# Nanobody design against a Phyllobacteriaceae LysR substrate-binding domain-containing protein

Target sequence: MVDLIGEHYDVALRVGPLSDSSLIAQKISTQKIVFVASPDFCQKFGTPRSINEIKDCPSVTQVSGEWGRTHQFNHHGATIHFDVPEHLTMNSARAVKNACLTGYGYSLLPDFMVDKDIREGRLVRLLPDLEPVEQPIYAFYAQRRHMPQKMRVFVDFLREAFGS

Starting nanobody, numbered sequentially along the chain: QVQLQESGGGLVQAGGSLRLSCAASERLDDDYVVGWFRQAPGREREFLAQIRWSDGRTYYAESVKDRTTISRDNAKNTVYLEMNNLNADDTGIYFCAALDLALAGSGILIFYWGQGTQVTVSS

Co-folded model of the target and the binder:
């Protein structure tokens, strides 16, 4: 647990709807989970054009992460749920991204982690016709005290860190 | 794990300038954001400026943006803070901090803090 403000608050991130009200939460951003793979992986397996095709490809995913194993997409007015296969699993998103970059498999990663790699061609977004459902990102604090006005400045720091 | 060391603090006359350095113990990669904060005696720590390692984008607290510059030297793994037109309200301990966005992508929000460097502004 790291003291982010230097005094009185421990802060954590959570994704998705809030179910327990004992914590103070502020929405700081949203994210979209996107399919990505390296160009080398696409050469080996082809560029998948559908959910059915991508299921046949190896994946690299994070074990029991905050982002979950089931992801939602909109396609032609319908909501699709995709359960990520556990072909290769790793303990951190950084390890997953690095394995994805070297061509071990496709991944499902937050857009803010891969935006630069996509712009620079190290990763390719797959299944772009599937529109990811936006999920909120909340900052939680465990303390019941009033949040000082200075927390707004810290929230702005976080929003800029996640921005594109 | 990144360790940060601030330097360049000390006594400065009002109206003067400061230039602080924050050296990282290892190479910072594109997944980091580095920021500067300060804490005046008896007050809460406040954000001053940040720089995103991937593209060099900067962001400044409104209260100091007109007189403050954050910059980096990738080769030295060092982030700098320059602030001009200092006054007594700028006295405090100045901290640098690094946020690992790859850990944030895993749902873990952790800052690595330096030990701080004292800046004292005299009239």
């Amino acid at each position: 647990m790291v003291d982010l403000i230097g005094e009185h608050y421990d802060v954590a991130l959570r994704v998705g709807p809030l179910s327990d009200s004992s914590l103070i939460a502020q929405k700081i951003s949203t994210q979209k989970i996107v399919f990505v793979a390296s160009p080398d992986f696409c050469q080996k397996f082809g560029t998948p054009r559908s959910i059915n095709e991508i299921k046949d490809c190896p994946s690299v995913t994070q074990v029991s992460g905050e982002w979950g194993r089931t992801h939602q997409f909109n396609h032609h007015g319908a909501t699709i749920h995709f359960d990520v296969p556990e072909h290769l699993t790793m303990n951190s998103a950084r390890a997953v991204k690095n394995a994805c970059l070297t061509g071990y498999g496709y991944s499902l990663l937050p857009d803010f982690m891969v935006d630069k790699d996509i712009r620079e061609g190290r990763l390719v977004r797959l299944l772009p016709d599937l529109e990811p459902v936006e999920q909120p990102i909340y900052a939680f604090y465990a303390q019941r005290r009033h949040m000082p006005q200075k927390m707004r400045v810290f929230v702005d720091f976080l929003r800029e860190a996640f921005g594109s | 794990q990144v360790q940060l060391q601030e330097s360049g603090g000390g006594l400065v006359q009002a109206g003067g300038s400061l230039r602080l350095s924050c050296a990282a113990s290892e190479r910072l990669d594109d997944d980091y954001v580095v920021g500067w904060f300060r804490q005046a005696p008896g007050r809460e720590r406040e954000f001053l400026a940040q720089i995103r390692w991937s593209d060099g984008r900067t962001y400044y607290a409104e209260s100091v943006k007109d007189r403050t510059t954050i910059s980096r030297d990738n080769a030295k793994n060092t982030v700098y803070l320059e602030m001009n037109n200092l006054n007594a309200d700028d006295t405090g301990i100045y901290f640098c901090a690094a946020l690992d966005l790859a850990l944030a992508g895993s749902g873990i929000l952790i800052f690595y803090w330096g030990q701080g460097t004292q800046v004292t502004v005299s009239s």

All structures and effects on binding described here are computational predictions, not measurements.

## Arg57Lys

The starting design, the current lead, has no reliable pose, so the contacts of its CDR2 residue Arg57 are unknown. In the Arg57Lys variant, predicted recognition of the target is about the same. The charge is conserved, the pose stays uncertain, and the mutation is not kept.

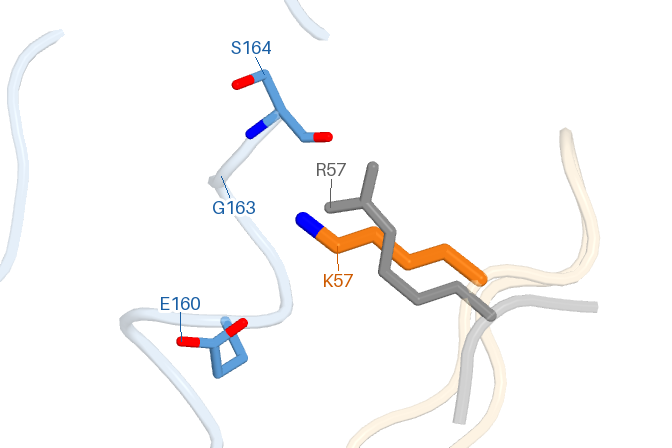
Arg57Lys, with the old side chain gray, the new one orange, and target Glu160, Gly163 and Ser164 blue. Each close-up shows one of several predicted models, with close polar atoms joined by dashes; the text goes by what most predictions agree on, which may be fewer bonds.

## Ala102Ser

Ala102 in CDR3 has no assignable partner. With Ala102Ser, modelled affinity stays near that of the current lead. The added hydroxyl does not settle the pose, and alanine remains.

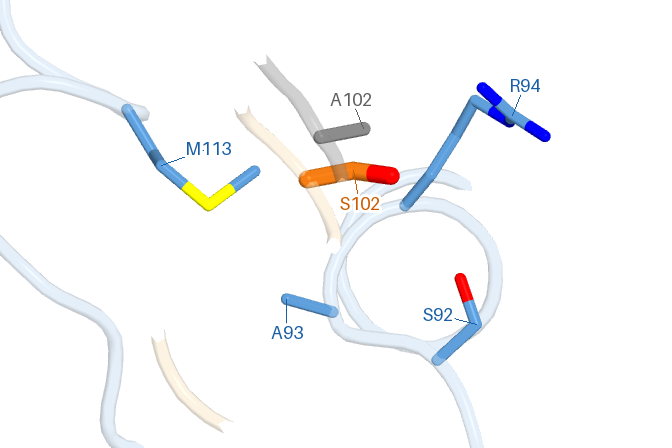
Ala102Ser with target Ser92, Ala93, Arg94 and Met113.

## Gln50Tyr

The contacts of Gln50 in CDR2 are likewise undefined. Gln50Tyr is expected to bind more loosely than the current lead and is dropped. Neither pose is dependable enough to explain the cost of the larger, aromatic side chain.

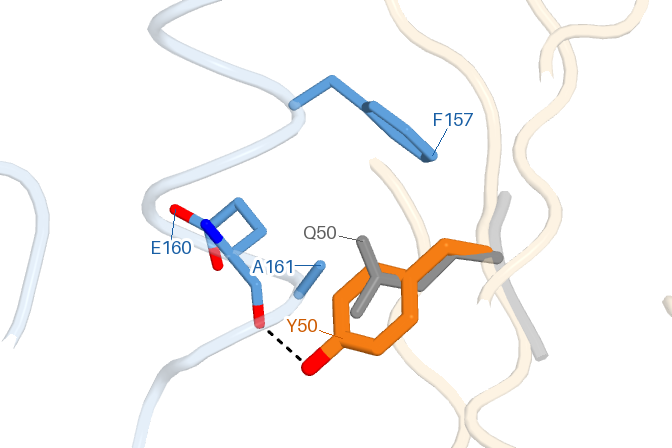
Gln50Tyr with target Phe157, Glu160 and Ala161, the old binder superimposed on the new pose.

## Tyr59Phe

This mutation removes the hydroxyl from CDR2 Tyr59, whose partners are unknown. The variant is predicted to bind about as tightly as the current lead. Its placement remains unresolved, and the lead stands.

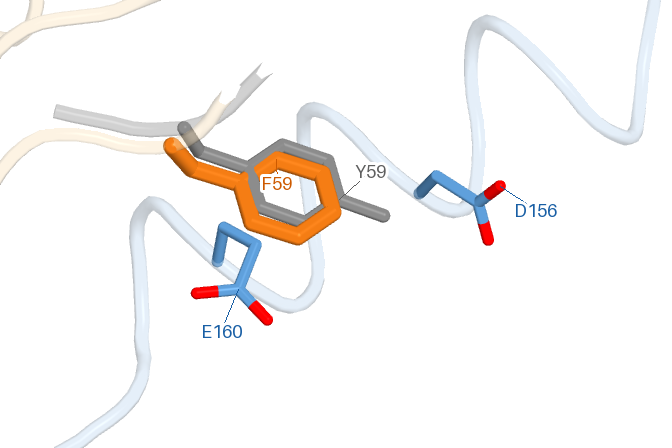
Tyr59Phe with target Asp156 and Glu160.

## Ser106Phe

Ser106, a small polar CDR3 residue without established contacts, becomes phenylalanine. Computed affinity comes out roughly even with the current lead. The added hydrophobic surface yields no clear pose and is not adopted.

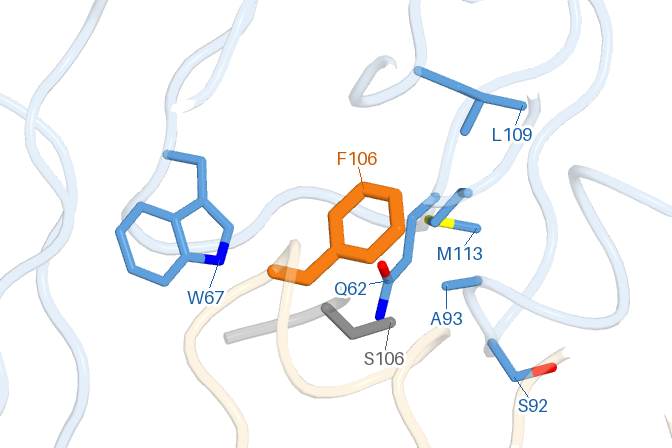
Ser106Phe with target residues including Trp67, Ser92 and Met113.

## Ala104Phe

Ala104, also in CDR3 and without known partners, gains a phenyl ring. Predicted recognition is essentially intact in this variant. The binding mode is still uncertain, and alanine stays.

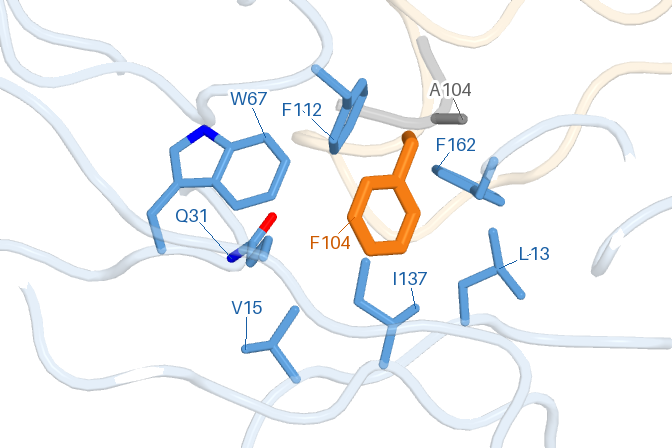
Ala104Phe with target residues including Leu13, Phe112 and Phe162.

## Tyr59Asp and Leu101Met

Neither Tyr59 in CDR2 nor Leu101 in CDR3 has defined contacts. With aspartate and methionine in their places, modelled affinity falls below the current lead. The pair is dropped, and without a trustworthy pose or separate variants, neither mutation can be blamed.

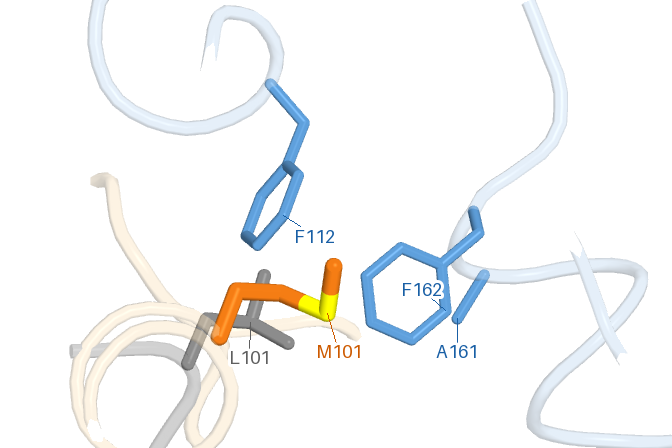
Leu101Met with target Phe112, Ala161 and Phe162.

## Ile110Thr

Ile110 in CDR3, with no assignable contacts, becomes the smaller, more polar threonine. The variant is expected to bind far more tightly and becomes the current lead. The nanobody now has a credible pose, with Thr110 against target Tyr9. That contact alone hardly explains so large a gain; threonine may help CDR3 settle by keeping a branched side chain while shedding hydrophobic bulk.

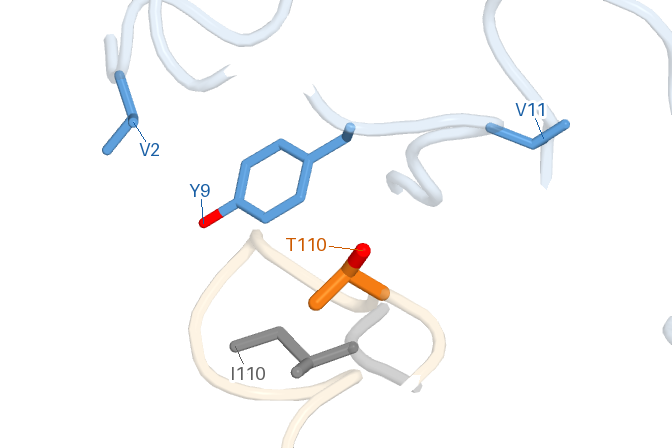
Ile110Thr with target Val2, Tyr9 and Val11.

## Leu99Phe

Leu99 in CDR3 rests against target Phe157 and Leu158. The Leu99Phe variant is predicted to bind less tightly than the current lead, so leucine stays. Phenylalanine keeps those partners and also reaches target Phe162. The contacts do not explain the loss, though a rigid ring may fit this hydrophobic patch less comfortably.

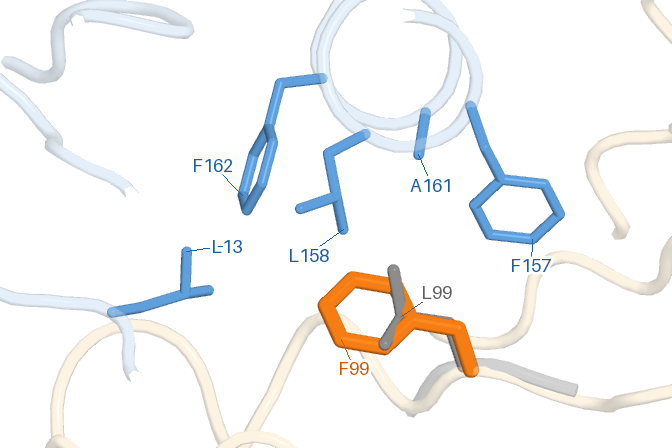
Leu99Phe with target residues including Phe157, Leu158 and Phe162.

## Gly105Arg

Gly105 in CDR3 makes a backbone-to-backbone hydrogen bond with target Glu66. The computed affinity of Gly105Arg comes out far behind the current lead, and glycine stays. The variant cannot be placed reliably, perhaps because the loop needs a backbone shape that glycine adopts most easily.

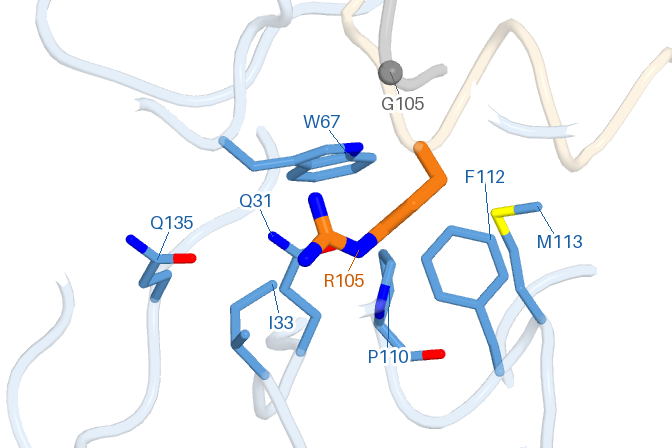
Gly105Arg superimposed on the earlier design's pose, with target residues including Trp67, Phe112 and Met113.

## Val33Trp and Asp55Glu

Val33 in CDR1 lies against target Phe157 and Ala161, while Asp55 in CDR2 has no consistent partner. With tryptophan and glutamate there, predicted recognition is much poorer, and both are dropped. The pose loses definition. Tryptophan may crowd the target helix, but its effect is not isolated.

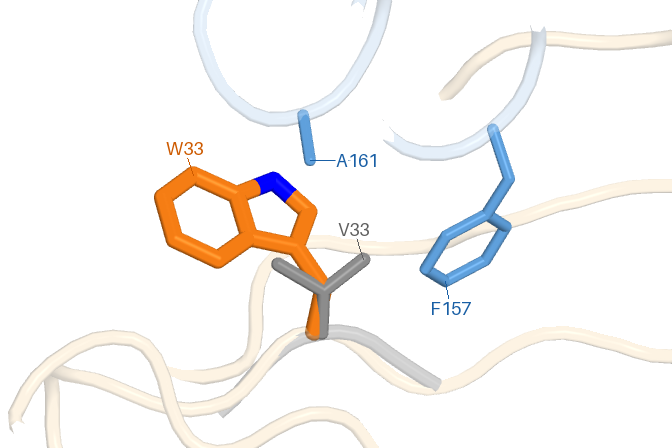
Val33Trp with target Phe157 and Ala161.

## Asp55Glu and Tyr59Leu

In CDR2, Asp55 makes no lasting contact and Tyr59 leans on target Glu160. With Asp55Glu and Tyr59Leu, modelled affinity drops sharply, and the current lead stands. No dependable pose remains. Losing the aromatic ring may matter, but Asp55Glu is shared with the previous variant and could contribute to both losses.

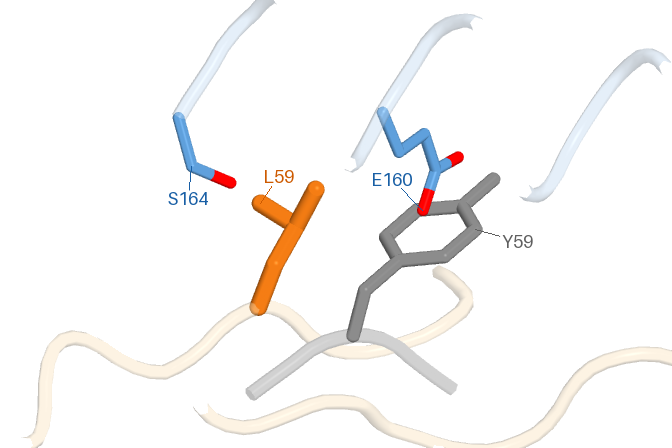
Tyr59Leu with target Glu160 and Ser164.

## Tyr32Lys

Tyr32 in CDR1 only grazes target Arg94. Tyr32Lys is expected to bind more loosely than the current lead and is not kept. The lysine brings a positive charge close to that arginine, so repulsion is the likely cause.

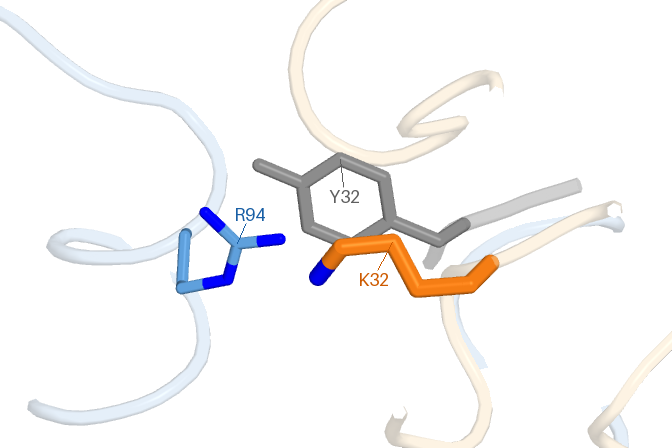
Tyr32Lys with target Arg94.

## Leu101Arg

Leu101 in CDR3 sits against target Phe112, Ala161 and Phe162. The Leu101Arg variant is predicted to bind more tightly and becomes the current lead. Arginine keeps that packing and hydrogen-bonds to the backbone of target Ala161. Binder Gln50 and Arg52 also gain hydrogen bonds to the backbones of target Phe157 and Glu160, respectively. Arginine's aliphatic stem probably stands in for leucine while its charged tip satisfies a carbonyl at the helix end.

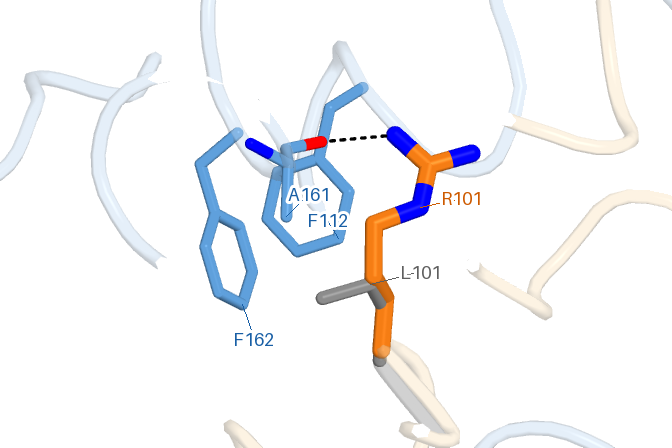
Leu101Arg with target Phe112, Ala161 and Phe162.

## Tyr59Phe and Leu109Gly

Tyr59 in CDR2 contacts target Glu160, and Leu109 in CDR3 contacts target Leu13. With phenylalanine and glycine in their places, computed affinity comes out ahead, and both mutations enter the current lead.

Phe59 now spans target Asp156 and Glu160, and Gly109 forms a backbone-to-backbone hydrogen bond with target Leu13. Framework Glu44 and Arg45 gain hydrogen bonds to target Tyr9, and binder Leu99 picks up packing against target Leu158. The newly acquired bonds from binder Gln50 and Arg52 are lost, as is that from Gly105 to target Glu66. Glycine may let CDR3 lie closer to the target strand. Tyr59Phe alone was neutral, but in a design without a settled pose, so the credit stays with the pair.

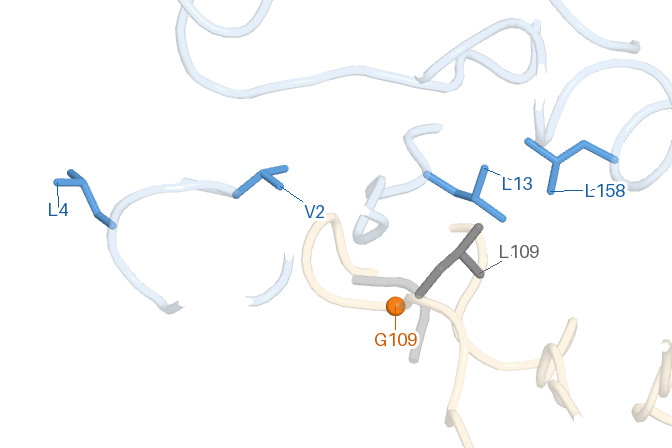
Leu109Gly with target Val2, Leu4, Leu13 and Leu158.

## Gly35Arg

Gly35 in CDR1 lightly brushes target Phe157. In the Gly35Arg variant, predicted recognition is far poorer than in the current lead, and glycine stays. The pose becomes uncertain, probably because a long, charged side chain intrudes where the target's aromatic ring sits.

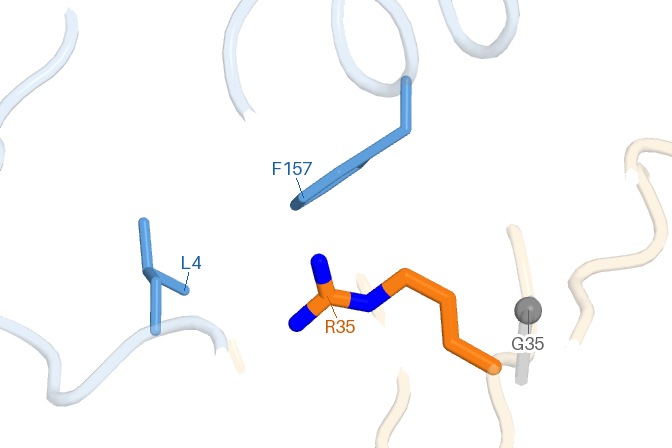
Gly35Arg with target Leu4 and Phe157.

## Arg52Tyr

Arg52 in CDR2 hydrogen-bonds to the backbone of target Ala161 and Gly163. With Arg52Tyr, modelled affinity is greatly diminished, and the current lead stands. Tyrosine instead bonds to the backbone of target Glu160 and lies against that residue and Ala161. Binder Asp29 gains contact with target Arg94, but Glu44 and Arg45 lose their bonds to target Tyr9, and Phe59 leaves target Asp156. Arginine likely suits the carbonyls at the helix end better, and replacing it may shift the whole nanobody.

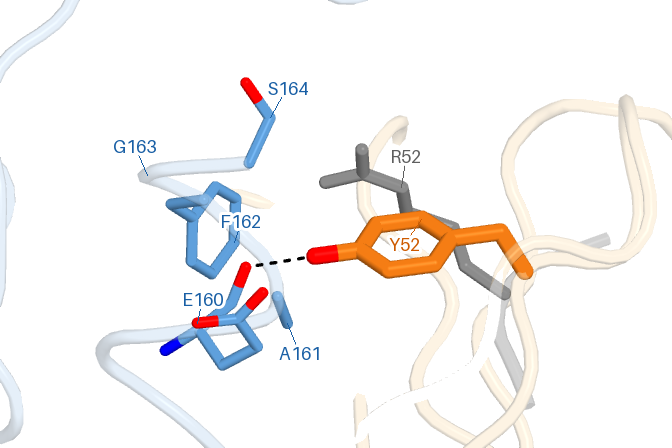
Arg52Tyr with target residues Glu160 through Ser164.

## Gly105Tyr

In the current lead, CDR3 Gly105 makes only glancing contact with target Val15 and Glu66. Gly105Tyr is expected to bind more loosely and is not kept. The ring meets target Val15, Gln31, Pro110 and Phe112, with a hydrogen bond to Gln31. Binder Arg52, Arg101 and Ser106 also gain contacts, but Glu44, Phe59 and Leu99 lose theirs with target Tyr9, Asp156 and Leu158, respectively. As with arginine here, a large side chain may reshape the loop at the expense of the wider interface.

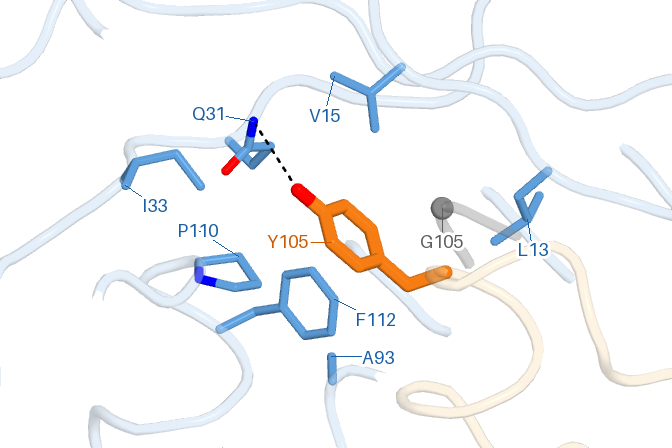
Gly105Tyr with target residues including Val15, Gln31, Pro110 and Phe112.

## The design with Tyr59Phe, Leu101Arg, Leu109Gly and Ile110Thr

The best design overall carries these four mutations. It is predicted to bind far better than the starting nanobody, and its interface is modelled with confidence.

Final sequence: QVQLQESGGGLVQAGGSLRLSCAASERLDDDYVVGWFRQAPGREREFLAQIRWSDGRTFYAESVKDRTTISRDNAKNTVYLEMNNLNADDTGIYFCAALDRALAGSGIGTFYWGQGTQVTVSS

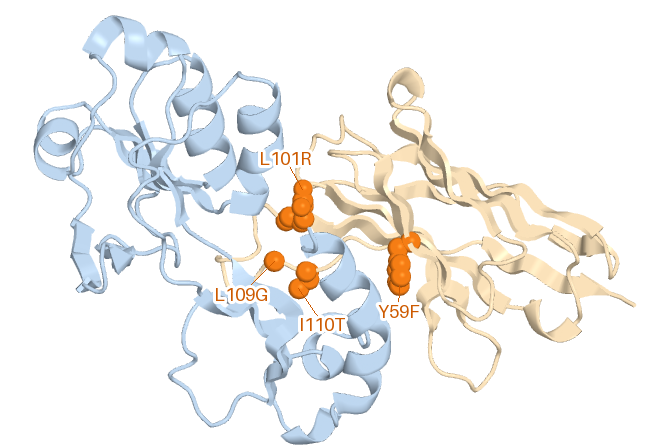
The final complex, with the target pale blue, the binder pale orange, and side chains that differ from the start as orange spheres.

## What this target wants from a binder

The predictions favor hydrophobic cover for target Val153, Phe154, Phe157, Leu158 and Phe162, supplied by binder Val33, Phe37, Phe47, Leu99, Phe111 and Trp113. Beside this core, binder Gly107 and Gly109 pair with the backbone of target Leu13, while framework Gln39, Glu44 and Arg45 hydrogen-bond to target Tyr9. Threonine is strongly preferred to isoleucine at binder position 110, possibly through its effect on loop shape.

Around the core, the models favor arginines at binder positions 52 and 101 to engage the backbone near target Ala161, and probably an aromatic ring at 59. Acidic binder residues meet the target's basic ones: Asp29, Asp31 and Asp100 pair with Arg94, Asp31 also with Lys97, Asp30 with Lys116, and Glu44 with Lys150. These salt bridges are not tested by mutation.

The predictions argue against a positive charge at binder position 32, large replacements for Gly35 or Gly105, and aromatic substitutions at 50, 52, 99 and possibly 33. Extra contacts alone are a poor guide: they accompany a predicted gain at 101, but losses at 99 and 105.